Designing a minibinder against dihydrofolate reductase

This site on dihydrofolate reductase, an enzyme of folate metabolism, poses a mixed chemical problem. Prolines, leucines and a methionine offer greasy surfaces, but they lie among lysines, asparagines and exposed backbone, much of it in loops. A binder has to cover the former without stranding polar groups away from water.

Target sequence: MITFVWAEDENGLIGSKGNLPWHLPADMQFFKKVTLTGDVVMGRKTLESIPNPPLKNRKNIVLTSKHDLDFKEGVICHSKKEIMEEVKHSKKPLHVIGGVSLFKLFIDDVDMLYRTVIHDSFEGETYMPEIDYSEFELIEEEEGTVDVKNKYPHTFQIFKRK

The starting 76-residue helical binder: EEMTDEELVAKFPELVEDYGEFKEAYDIPPPETEEELLAAMRKYSRFFAAAFKEYGLSEEQAERLLRLAEEAAREQ

All structures and binding outcomes here came from computer prediction, not experiment. Each variant was built on, and compared with, the best design so far, called the incumbent. Residues belong to the binder unless marked as the target's.

1. Leucine in place of Tyr26 and tryptophan in place of Phe48 were predicted to be unfavorable for binding. Tyr26 had rested against target Pro51 and Leu55, and Phe48 against target His23. The variant could not be placed reliably on the target, leaving the cause unclear.

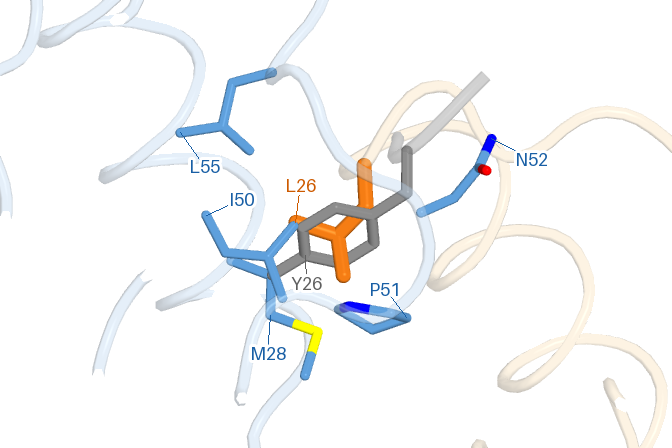
Leucine in place of Tyr26 near target Pro51 and Leu55, with the old side chain gray, the new one orange and target residues blue. Only one of the repeated predictions is pictured each time, with dashes for its possible hydrogen bonds; the text follows the consensus of the predictions, so the two can differ.

2. With serine in place of Asp18 and isoleucine in place of Ala25, predicted binding improved greatly. Ser18 kept the hydrogen bond to target His23 but gave up a salt bridge to target Lys149. Where alanine had hardly reached, Ile25 settled against target Met28, Gln29 and Lys32, plausibly filling a gap with hydrocarbon. Both mutations were carried forward.

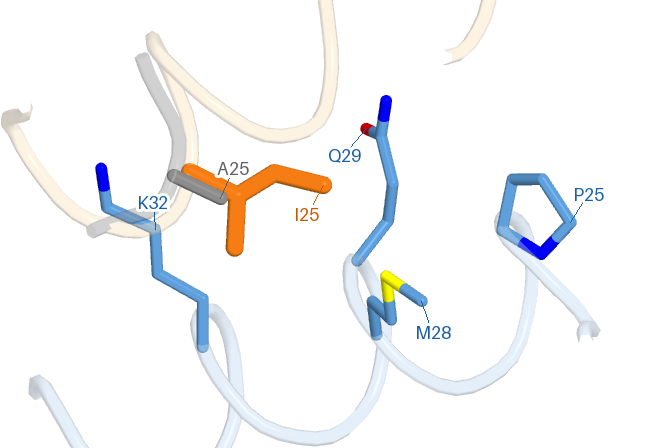
Isoleucine in place of Ala25, beside target Met28, Gln29 and Lys32.

3. Tyrosine in place of Phe22, with alanine in place of Met41, was predicted to impair binding. The ring left target Pro51 for His23 and Pro25, gaining a hydrogen bond to the histidine. However, Arg46 lost its hydrogen bonds to target Asn19 and the Glu48 backbone. Position 41 made no lasting contact either way.

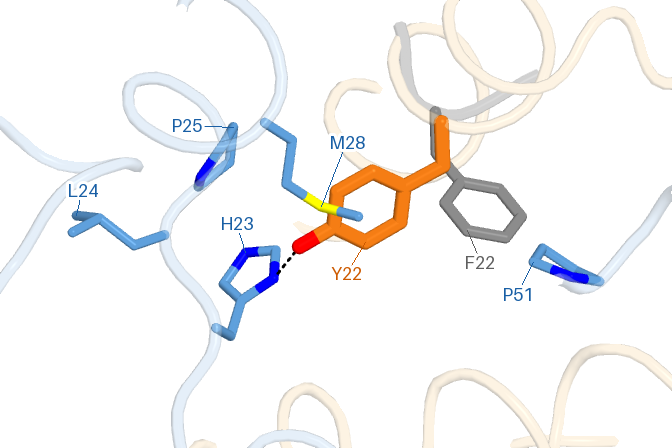
Tyrosine in place of Phe22, among target His23, Pro25, Met28 and Pro51.

4. The next change put aspartate in place of Glu14, tyrosine in place of Phe22 and alanine in place of Met41. The modelled hold was looser. Position 14 shifted from target Lys149 to Val148, while Tyr22 kept phenylalanine's partners. Arg46 again lost its hydrogen bonds, a possible cause.

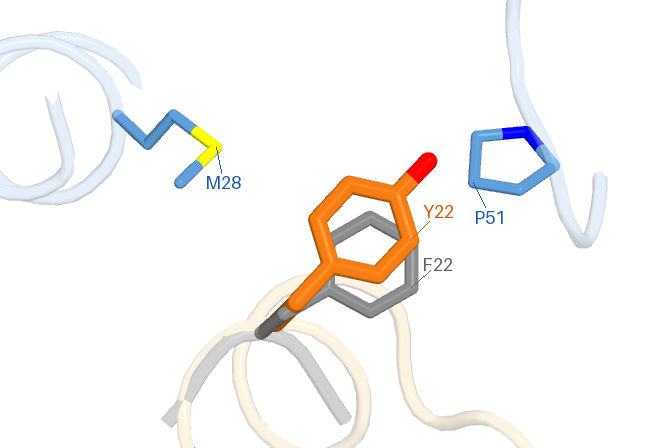
Tyrosine in place of Phe22, beside target Met28 and Pro51.

5. The mutant with tyrosine in place of Ser18 and lysine in place of Tyr55 was expected to bind far less avidly. Tyr18 leaned on target His23 without serine's hydrogen bond. Lys55 abandoned tyrosine's contacts with target Val148 and Lys151, perhaps repelled by the lysines there.

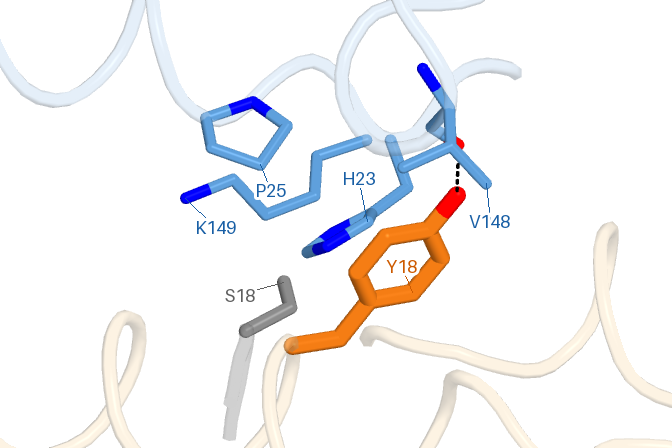
Tyrosine in place of Ser18, near target His23 and Lys149.

6. With aspartate in place of Glu14, tyrosine in place of Phe22 and phenylalanine in place of Tyr26, predicted binding appeared diminished. Phe26 added contact with target Met28, but Tyr22 left target Pro51, Phe47 left target Ser49, and Arg46's hydrogen bonds disappeared again.

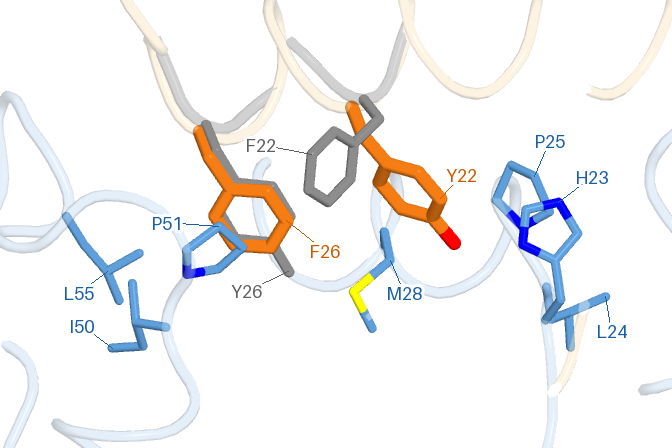
Phenylalanine in place of Tyr26 and tyrosine in place of Phe22, near target His23, Met28, Pro51 and Leu55.

7. Asparagine in place of Lys43 and isoleucine in place of Ala50 were computed to be strongly unfavorable. Position 43 still only grazed the target, while Ile50 touched target Pro21 as well as Trp22. These contacts do not explain the drop.

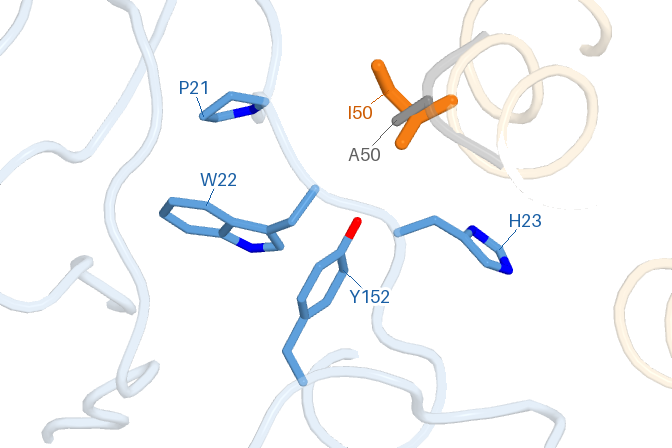
Isoleucine in place of Ala50, beside target Pro21 and Trp22.

8. With valine in place of Ile28 and serine in place of Ala50, predicted binding worsened. Both positions kept their partners, target Asn52 and Trp22 respectively. A shorter side chain at 28, or a hydroxyl against tryptophan, may have made those contacts less rewarding.

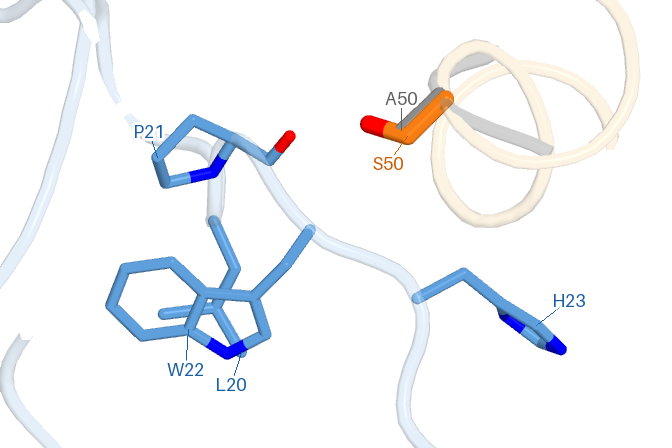
Serine in place of Ala50, near target Pro21 and Trp22.

9. Phenylalanine in place of Tyr26, with proline in place of Ala50, was predicted to improve binding. Phe26 added target Met28 to its neighbors, and Pro50 met target Pro21 as well as Trp22. Hydrogen bonds appeared from Lys43 to the target's Pro51 backbone and from the Phe47 backbone to target His23. Since Ile50 had also reached target Pro21, the benefit may have lain in how helix 3 sat. Both mutations joined the incumbent.

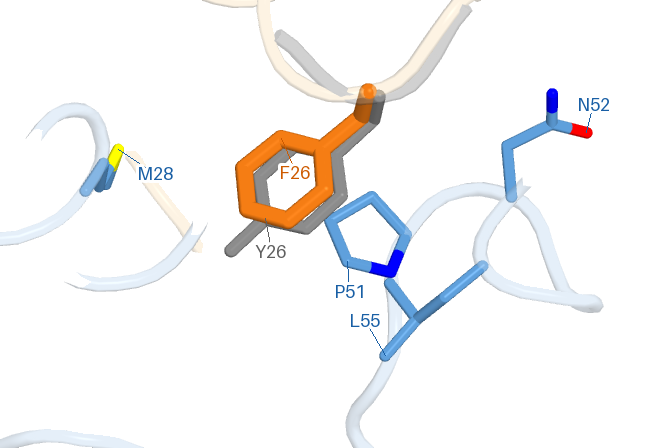
Phenylalanine in place of Tyr26, beside target Met28, Pro51 and Leu55.

10. This change put isoleucine in place of Val16, glutamate in place of Ala39 and alanine in place of Met41. The predicted grip loosened. None of these positions steadily touched the target, yet Phe47 lost its backbone hydrogen bond to target His23, suggesting an indirect effect.

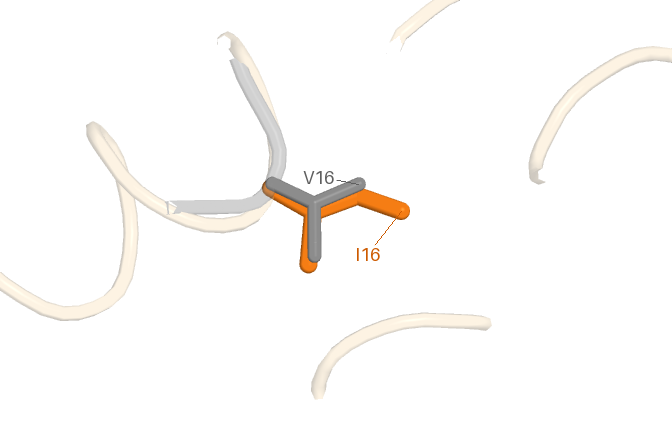
Isoleucine in place of Val16, with no target residue close enough to draw.

11. The mutant with phenylalanine in place of Lys43, aspartate in place of Tyr44 and serine in place of Glu54 was expected to bind much more weakly. No dependable complex emerged. Lys43 and Tyr44 had both engaged target Pro51; phenylalanine's ring could not replace lysine's hydrogen bond, and aspartate seemed ill suited to a greasy proline.

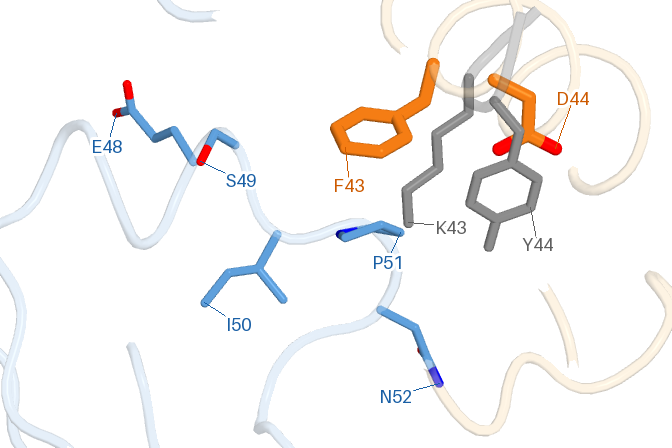
Phenylalanine in place of Lys43 and aspartate in place of Tyr44, near target Pro51 and Asn52.

12. With tyrosine in place of Phe22 and lysine in place of Ala73, modelled binding appeared sharply diminished. Position 22 let go of target Met28 and Pro51, and the hydrogen bonds from Arg46 to target Asn19 and Phe47 to target His23 vanished. Position 73 stayed outside the interface.

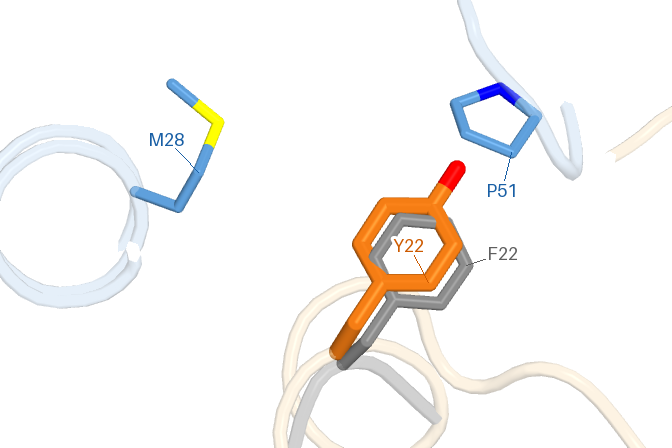
Tyrosine in place of Phe22, shown with target Met28 and Pro51.

13. Aspartate in place of Glu14, isoleucine in place of Val16 and leucine in place of Tyr44 were predicted to be favorable. Asp14 touched target Lys149 as well as Val148, while Ile16 made no steady contact. Leu44 stayed on target Pro51, and Phe22 moved from that proline to target His23 and Pro25, perhaps a snugger arrangement. All three were kept, though their separate contributions were unknown.

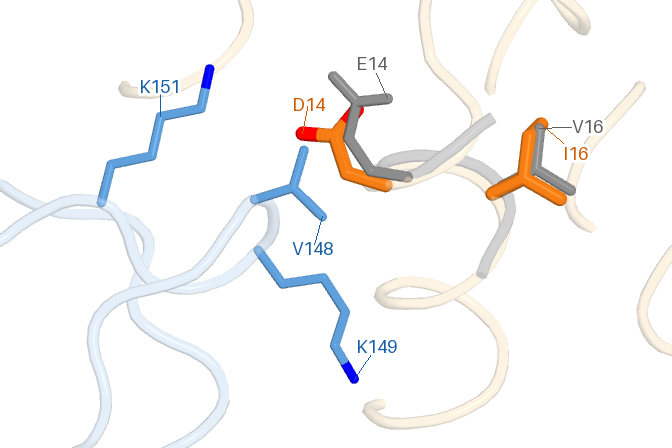
Aspartate in place of Glu14 and isoleucine in place of Val16, shown with target Val148, Lys149 and Lys151.

14. With tyrosine in place of Phe22 and threonine in place of Phe48, computed binding worsened greatly. Tyr22 gained hydrogen bonds to target His23 and the Leu24 backbone, but Thr48 no longer covered that histidine. Phe26 and Pro50 also shed contacts. The lost packing apparently outweighed the new bonds.

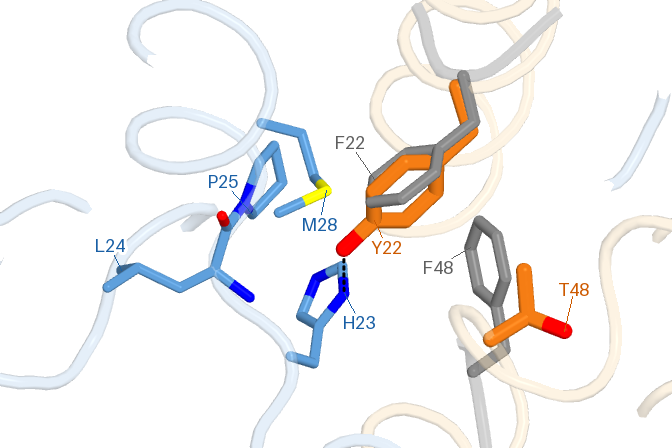
Tyrosine in place of Phe22 and threonine in place of Phe48, near target His23, Leu24 and Pro25.

15. Alanine in place of both Val9 and Glu59 made little difference to predicted binding. Neither position, in helices 1 and 4 respectively, engaged the target before or after. The incumbent stayed.

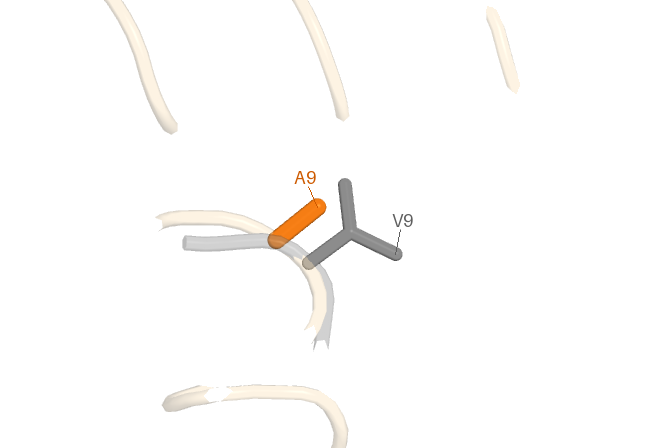
Alanine in place of Val9, with no target residue close enough to draw.

16. Here alanine went in place of Val9, and arginine in place of both Lys11 and Glu75. The predicted hold was far looser. None steadily touched the target, but Phe22 swung back to target Pro51 and Phe26 left target Met28. Why these remote mutations disturbed the packing was unclear.

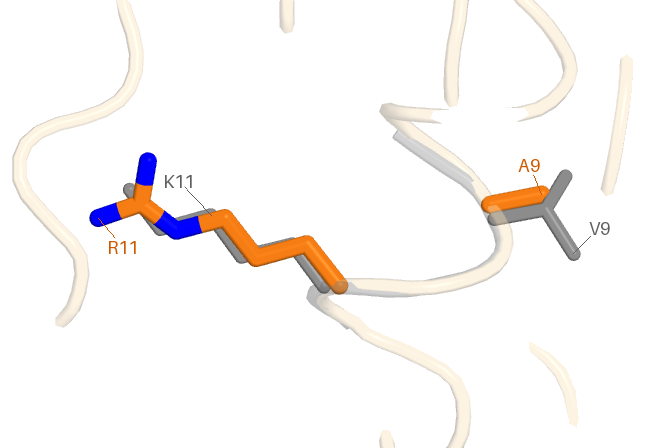
Alanine in place of Val9 and arginine in place of Lys11, with no target residue close enough to draw.

17. The mutant with tyrosine in place of Glu17, aspartate in place of Lys43 and tyrosine in place of Phe48 was expected to bind far less avidly. Tyr48 stayed on target His23, but Tyr17 forfeited the salt bridge to target Lys149, and Asp43 could not donate lysine's hydrogen bond to the target's Pro51 backbone. Both losses plausibly contributed.

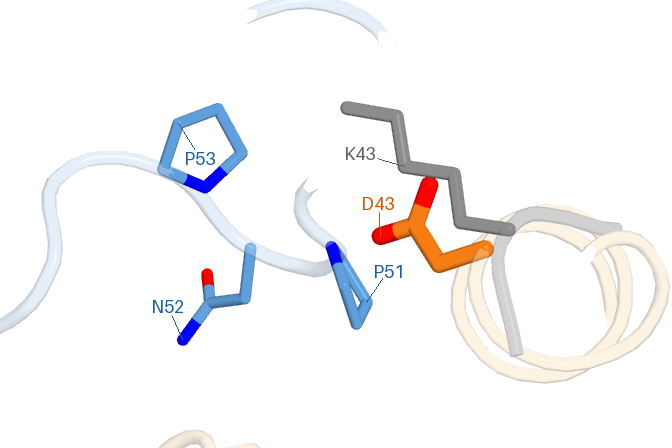
Aspartate in place of Lys43, near target Pro51, Asn52 and Pro53.

Variant 13 was the best design, combining Asp14, Ile16, Ser18, Ile25, Phe26, Leu44 and Pro50. It was predicted to bind far better than the starting design, with a confidently modelled interface.

Final sequence: EEMTDEELVAKFPDLIESYGEFKEIFDIPPPETEEELLAAMRKLSRFFAPAFKEYGLSEEQAERLLRLAEEAAREQ

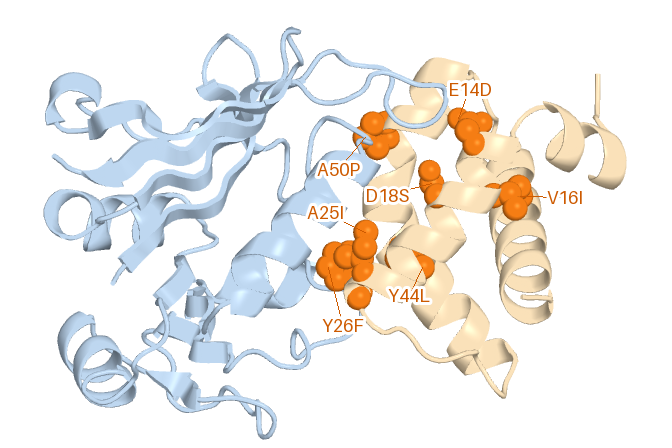
The final complex, with the target pale blue, the binder pale orange and side chains that differ from the start as orange spheres.

The predictions favor a nonpolar center: Phe22, Ile25, Phe26 and Phe47 around target Met28, Leu44 on target Pro51, Phe48 on target His23, and a compact Pro50 against target Pro21 and Trp22.

Around it, they favor matched polar groups: acidic Glu17 and Glu21 for target Lys149, a small Ser18 for target His23, Tyr55 for target Lys151, and hydrogen-bond donors in Lys43 and Arg46 for the target's Pro51 backbone, Asn19 and Glu48 backbone.

They argue against tyrosine at 22, replacing Phe48 or Lys43, and alanine at 41, although each was only tried alongside other mutations. Variants that lost Arg46's hydrogen bond to target Asn19 consistently fared worse in the models, and even mutations away from the target sometimes unsettled the interface.